Biochemist: The target is a response regulator receiver domain-containing protein from Flavobacterium.

Target sequence: MKKHIFIIDDDPISIIILKKNLELIAISEEIVTFSNGKDAFNHLEKEYLKNEQYVIFLDINMPEMNGWEFLNKVEHLITSQNTSIYLLTSSINKADMEKAKQFLLIEKYLSKPICKEVLIEIKEKNKL

Starting minibinder: SKNNFTANDFIRLFKFFSAKEVREAVKEYAPGKEAEEKGLLLIEMVEGDPSEEEIKKAFKKLQ

Co-folded model of the target and the binder:
Amino acid sequence: MKKHIFIIDDDPISIIILKKNLELIAISEEIVTFSNGKDAFNHLEKEYLKNEQYVIFLDINMPEMNGWEFLNKVEHLITSQNTSIYLLTSSINKADMEKAKQFLLIEKYLSKPICKEVLIEIKEKNKL
Amino acid sequence: SKNNFTANDFIRLFKFFSAKEVREAVKEYAPGKEAEEKGLLLIEMVEGDPSEEEIKKAFKKLQ
Repeated sequence: MKKHIFIIDDDPISIIILKKNLELIAISEEIVTFSNGKDAFNHLEKEYLKNEQYVIFLDINMPEMNGWEFLNKVEHLITSQNTSIYLLTSSINKADMEKAKQFLLIEKYLSKPICKEVLIEIKEKNKL
Repeated sequence: SKNNFTANDFIRLFKFFSAKEVREAVKEYAPGKEAEEKGLLLIEMVEGDPSEEEIKKAFKKLQ
């Protein structure tokens, strides 16, 4: 089964840190990055396949299309059966944690940067 | 979206990565040619494991 890893974050430093940490734990899958939710949505609308696996690291705070707006746009396009979304924030808060529970697509709500131990758990859970 | 790296961006990068890795990241992810050139110059100005103060000093000199 083909496996896709997406990083969706408007902060290039956050992308760099996450991508390099994934490489350091021996992730061999191609990592595709998007600097905004609109480009990521357009890619999925065009290329998404239900028989392939997707692991998406999604930042909440992005201009134009934030992580919540992205989730609302994709919920009718993609499914939790083959897609796991890890929702990322610079600062965890209770209101956003409760809001995250409303989305079946969200596997976990996590603070940035994601530590190596948590990335290893994500790798193992998704058989990457 | 950013048009240039900040001093804090370099502080964040050097917290996790060697100077070689930071240079590679600047070449790959700079938002434009000016940002790339300034970032590479900053990396040349600092030691391989710079303090936050050293990074801030180097950044000021490049402005």

All structures and binding effects here are computed rather than measured, however plausible they seem.

What happens with K2E and R12N together in the binder?

Structural biologist: The pair scores below the starting design, which remains the parent, the best design so far. Binder R12, in helix 1, forms a salt bridge with target D11, hydrogen-bonds to S14 and rests against I13, while loop residue K2 has no steady contact. The variant cannot be placed reliably on the target. Losing arginine is the likelier cause, though this step doesn't separate the substitutions.

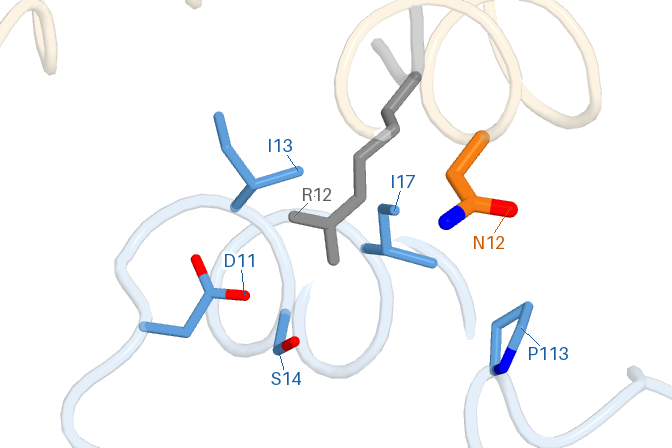
R12N, with the old side chain in gray, the new one in orange, and target residues including D11, I13 and S14 in blue. Each close-up shows one of several predicted models, with close polar atoms joined by dashes; only those that persist from model to model count as bonds in the text.

Biochemist: What about R12K alone?

Structural biologist: It is predicted to weaken binding, and the bound arrangement is again uncertain. Lysine keeps the positive charge, so charge alone seems insufficient. Arginine's branched guanidinium group is probably better suited to engaging target D11 and S14 at once.

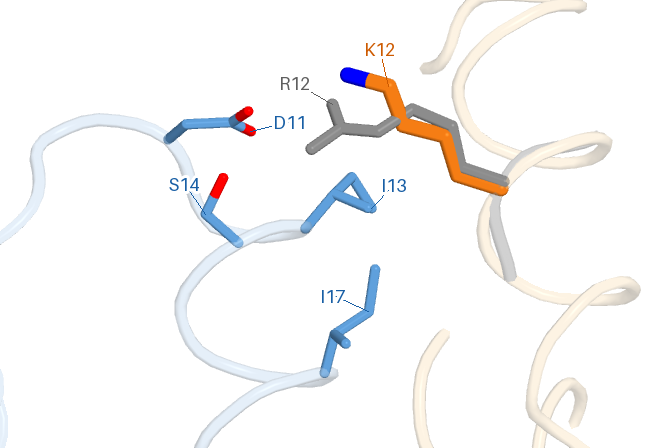
R12K beside target D11, I13, S14 and I17.

Biochemist: And F16Q, further along helix 1?

Structural biologist: That scores far above the parent and replaces it. Glutamine touches target I17 and P113, just as phenylalanine does, and binder F17 gains a contact with target L24. A slimmer, more flexible side chain may let its neighbor settle against the target, although the contacts hardly explain so large a gain.

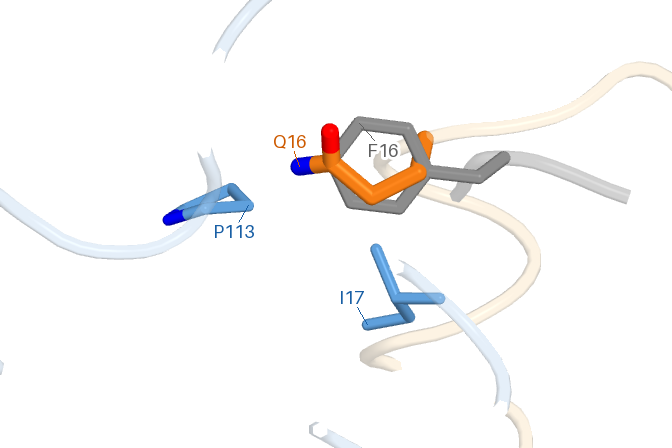
F16Q with target I17 and P113.

Biochemist: How does D9E with E21R fare?

Structural biologist: Predicted binding weakens sharply. In helix 1, binder position 9 still meets target I13. In helix 2, binder E21 lies against target K20 and L24, whereas arginine keeps only L24. A positive charge beside that lysine is plausibly unfavorable, but either substitution could contribute.

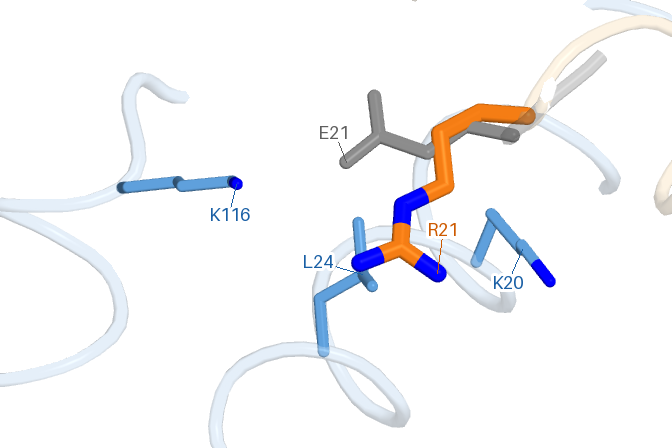
E21R near target K20, L24 and K116.

Biochemist: What does D9S do?

Structural biologist: It scores below the parent. Serine preserves the contact with target I13, and binder Y29 even gains a hydrogen bond to target E23, so the contacts don't account for the decline. Perhaps the aspartate helps position binder R12, about a helical turn away.

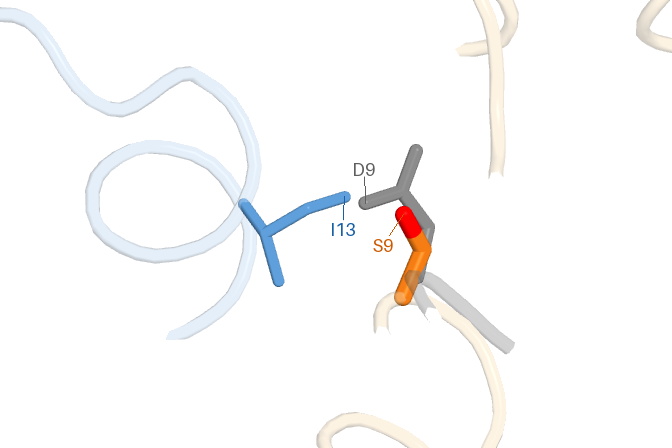
D9S next to target I13.

Biochemist: Suppose the substitution is R12L?

Structural biologist: Binding is predicted to be much weaker, and no dependable placement emerges. Leucine could in principle cover target I13, but it cannot replace arginine's salt bridge to D11 or hydrogen bond to S14. Those polar links appear to anchor this end of the interface.

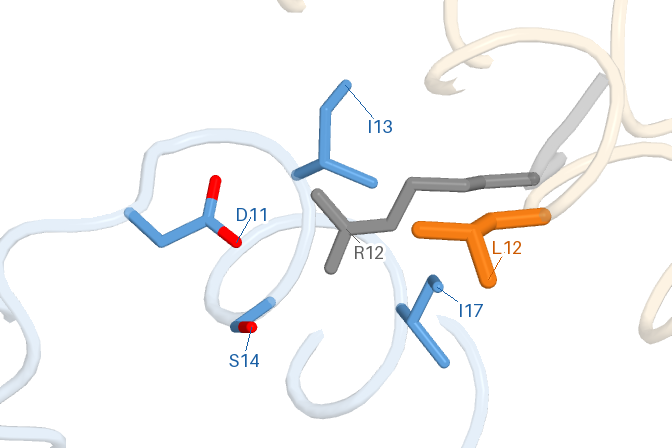
R12L with target D11, I13, S14 and I17.

Biochemist: And K2V, in the binder's N-terminal loop?

Structural biologist: It scores about level with the parent, which is retained. Neither lysine nor valine touches the target consistently, which fits a position where charge and shape matter little.

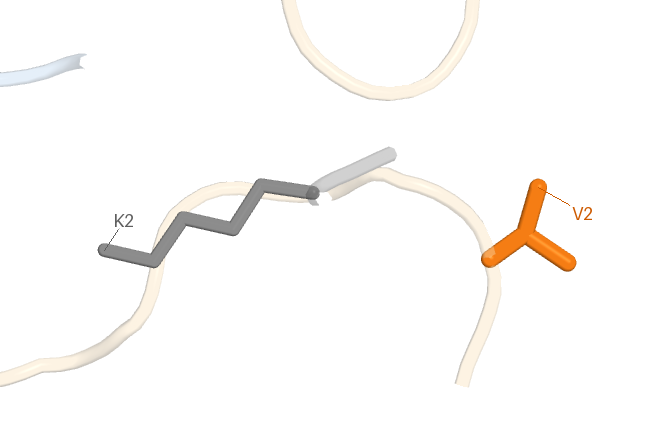
K2V, with the old binder laid onto the new pose and no target residue near enough to draw.

Biochemist: What comes of E24W in helix 2?

Structural biologist: It falls far below the parent. Binder E24 forms a salt bridge with target K20. Tryptophan still lies against that lysine but offers no opposite charge, and the larger nonpolar surface apparently cannot compensate.

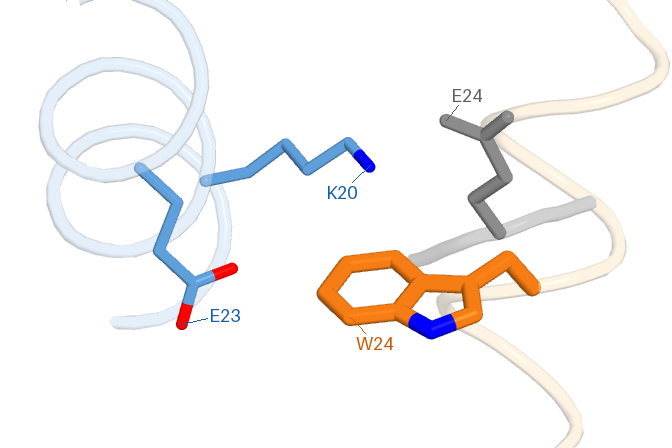
E24W beside target K20 and E23.

Biochemist: How about E21Q combined with Y29L?

Structural biologist: This step is predicted to weaken binding. Glutamine only grazes target K20 and L24, where glutamate sits snugly. Position 29, also in helix 2, shifts from target I16 and K19 to P12 and I16. Binder E28 leaves the like-charged target E23, touches I16 and pairs with K19, but binder F5 loses target I13. With so much rearranged, neither substitution can be singled out.

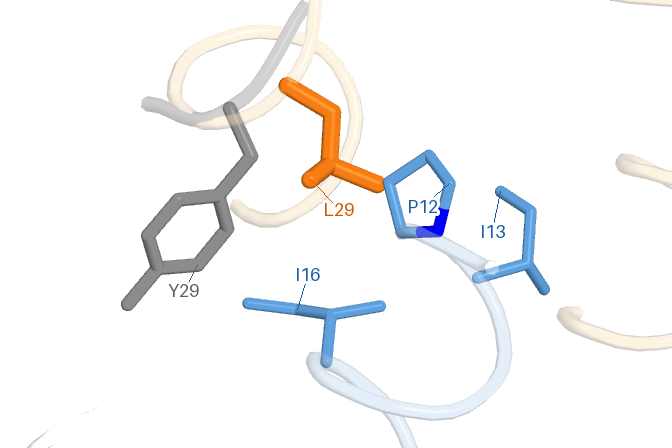
Y29L near target P12, I13 and I16, with the old binder laid onto the new pose.

Biochemist: And E21Y with Y29P at those same positions?

Structural biologist: That variant scores far below the parent. The parent's contacts here, with target K20 and L24 and with I16 and K19, have no reliable counterpart because the variant's pose is uncertain. Proline may distort helix 2, and tyrosine removes a negative charge near target K20, but their effects aren't separated.

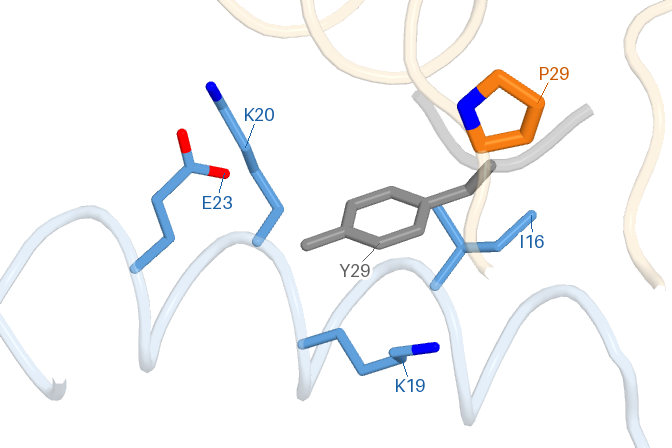
Y29P near target I16, K19, K20 and E23, with the variant laid onto the earlier design's pose.

Biochemist: Back in helix 1, what about D9V?

Structural biologist: It is predicted to weaken binding greatly. Aspartate touches target I13, and valine might seem a natural partner for an isoleucine, yet the binder no longer adopts a convincing position. Valine's branching near the backbone may suit the helix poorly, or the site may need polarity.

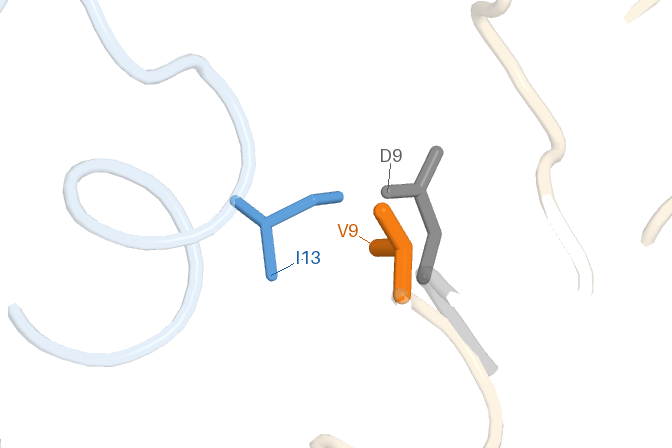
D9V beside target I13, with the variant laid onto the earlier design's pose.

Biochemist: Where does Y29R land?

Structural biologist: Far below the parent. Tyrosine lies against target I16 and K19. Arginine keeps I16 but brings its positive charge close to K19. Binder E28 gains a salt bridge to that lysine, which seemingly fails to offset the repulsion and the loss of the ring.

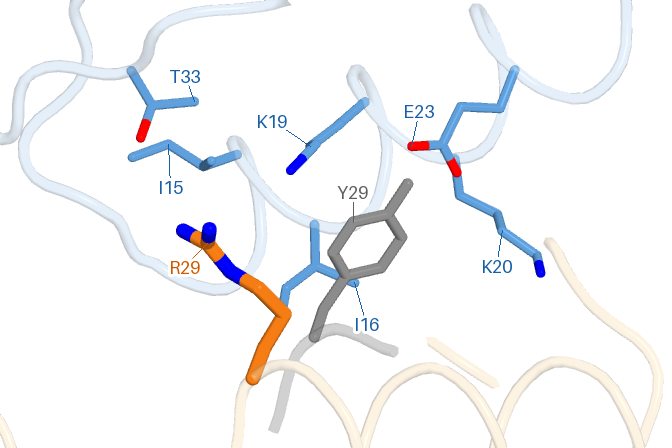
Y29R among target residues including I16, K19, K20 and E23.

Biochemist: What is the effect of N3V with L41I?

Structural biologist: Together they are predicted to strengthen binding, and both join Q16 in the new parent. Binder loop residue N3 has no stable partner, whereas valine reaches target P12, a reasonable nonpolar match. Position 41, in helix 3, makes no steady target contact with either side chain. Binder E28 also moves away from target E23, and binder Y29 loses target K19. Valine offers the more visible explanation, but an effect of L41I within the binder remains possible.

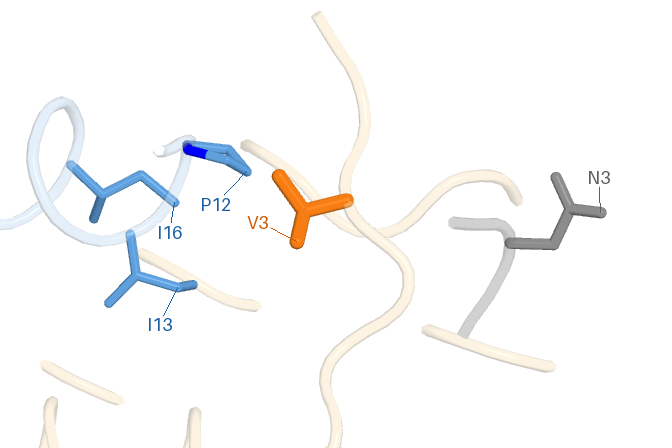
N3V near target P12, I13 and I16, with the old binder laid onto the new pose.

Biochemist: How does E21D compare with that parent?

Structural biologist: It scores lower. Aspartate retains the contacts with target K20 and L24 and adds a salt bridge to K20, so the contacts leave this result unexplained. An extra ion pair in a model does not guarantee an improvement.

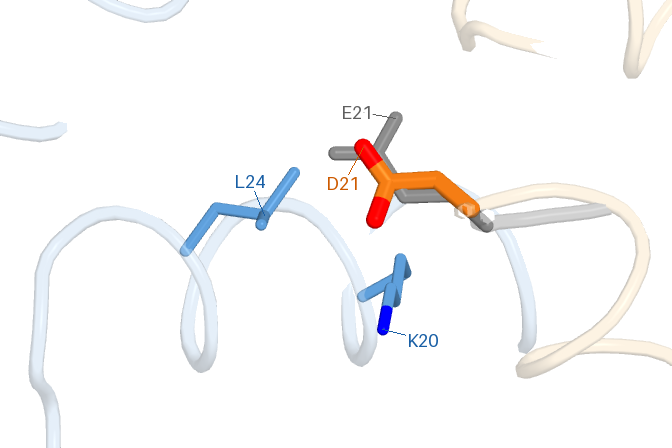
E21D with target K20 and L24.

Biochemist: And Y29L, this time by itself?

Structural biologist: Predicted binding drops steeply. Leucine touches target I16, as tyrosine does, but binder F5 loses its own contact with I16. The larger tyrosine may help maintain the packing around that target residue in a way leucine cannot.

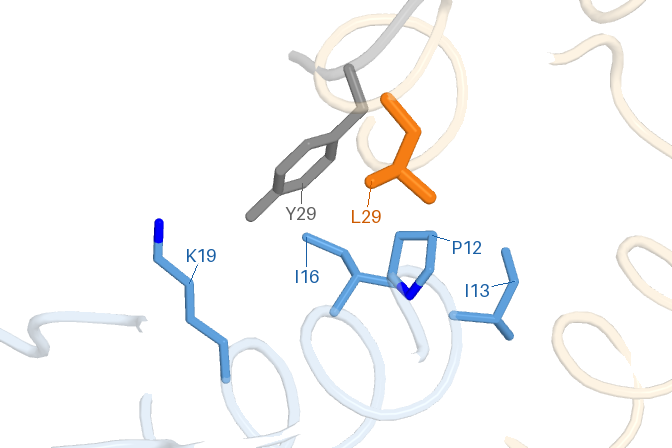
Y29L beside target P12, I13, I16 and K19.

Biochemist: What if Q16F is paired with Y29F?

Structural biologist: The combination scores far below the parent. Binder position 16 keeps target I17 and P113, and position 29 adds target K19 to I16. Binder K2 and L13 gain contacts too, but binder F5 loses target I16, and binder F17 loses target N21 and L24. Restoring phenylalanine at 16 undoes an earlier large gain and could explain the fall, so this step doesn't establish whether the tyrosine hydroxyl matters.

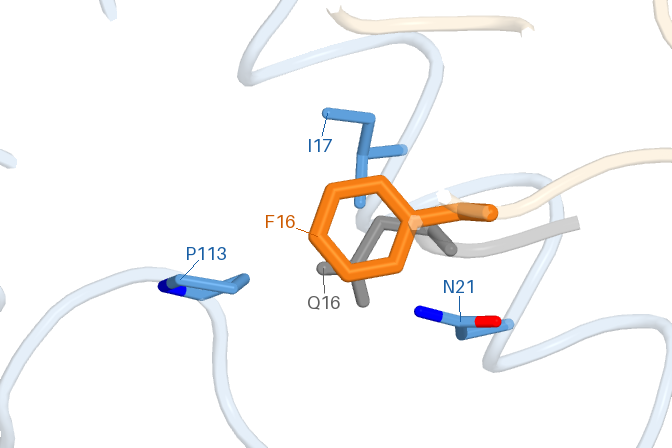
Q16F with target I17, N21 and P113.

Biochemist: What does D9Q give?

Structural biologist: Much weaker predicted binding. Glutamine still meets target I13, while binder Y29 regains target K19 and binder F5 slips off target I16. Across the substitutions at position 9, serine costs least, which suggests a preference for a short polar side chain, ideally aspartate.

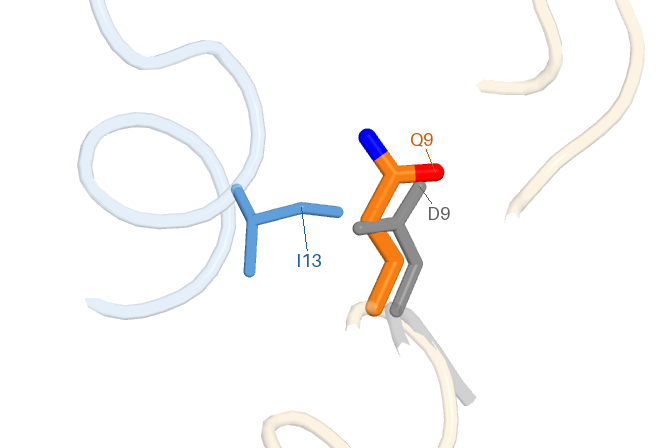
D9Q next to target I13.

Biochemist: And A25I, in helix 2?

Structural biologist: It scores above the parent and is kept. Alanine only brushes target I16, while isoleucine fits against both I16 and K20, probably filling space beside the lysine's hydrocarbon stem. Binder V3 also reaches target I16. The gain comes despite binder E28 again approaching the negatively charged target E23.

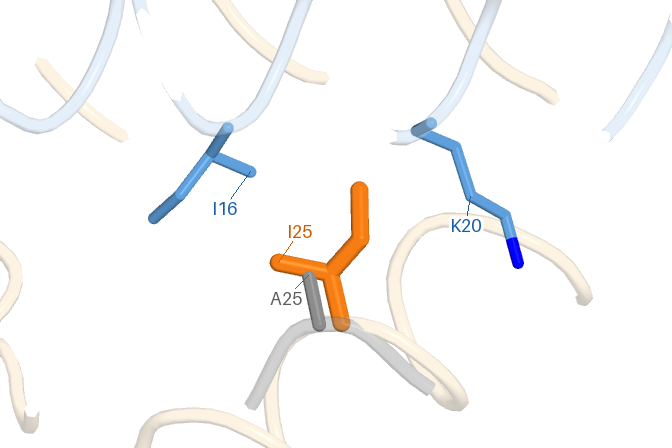
A25I with target I16 and K20.

Biochemist: Which design ranks highest overall?

Structural biologist: The one carrying N3V, F16Q, A25I and L41I. It scores far above the start, and its interface is predicted with confidence.

Its sequence is: SKVNFTANDFIRLFKQFSAKEVREIVKEYAPGKEAEEKGLILIEMVEGDPSEEEIKKAFKKLQ

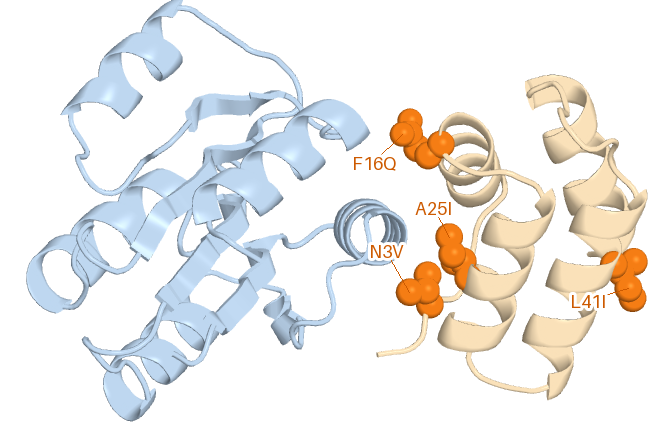
The whole final complex, with the target in pale blue, the binder in pale orange and the side chains that differ from the start as orange spheres.

Biochemist: So what does this target want from a binder?

Structural biologist: The predictions favor covering the nonpolar helical surface formed by target I13, I16, I17 and L24, with matched charges alongside. That means arginine at binder position 12 for target D11 and S14, and glutamate at binder position 24 for target K20.

For packing, they favor binder F5, I25 and Y29 around target I16, and binder F17 across target I17, K20, N21 and L24. Binder V3 joins the I16 cluster, though its benefit is seen only together with I41. Some binder positions that touch nonpolar residues nevertheless score best with polar side chains: aspartate at 9, glutamine at 16 and glutamate at 21.

In the binder, the predictions argue against replacing R12, even with lysine, trading the charge at 24 for aromatic bulk, putting phenylalanine at 16, or using valine or a longer side chain at 9. They also disfavor leucine at 29 and, on less direct evidence, proline in helix 2 and positive charges facing target K19 or K20.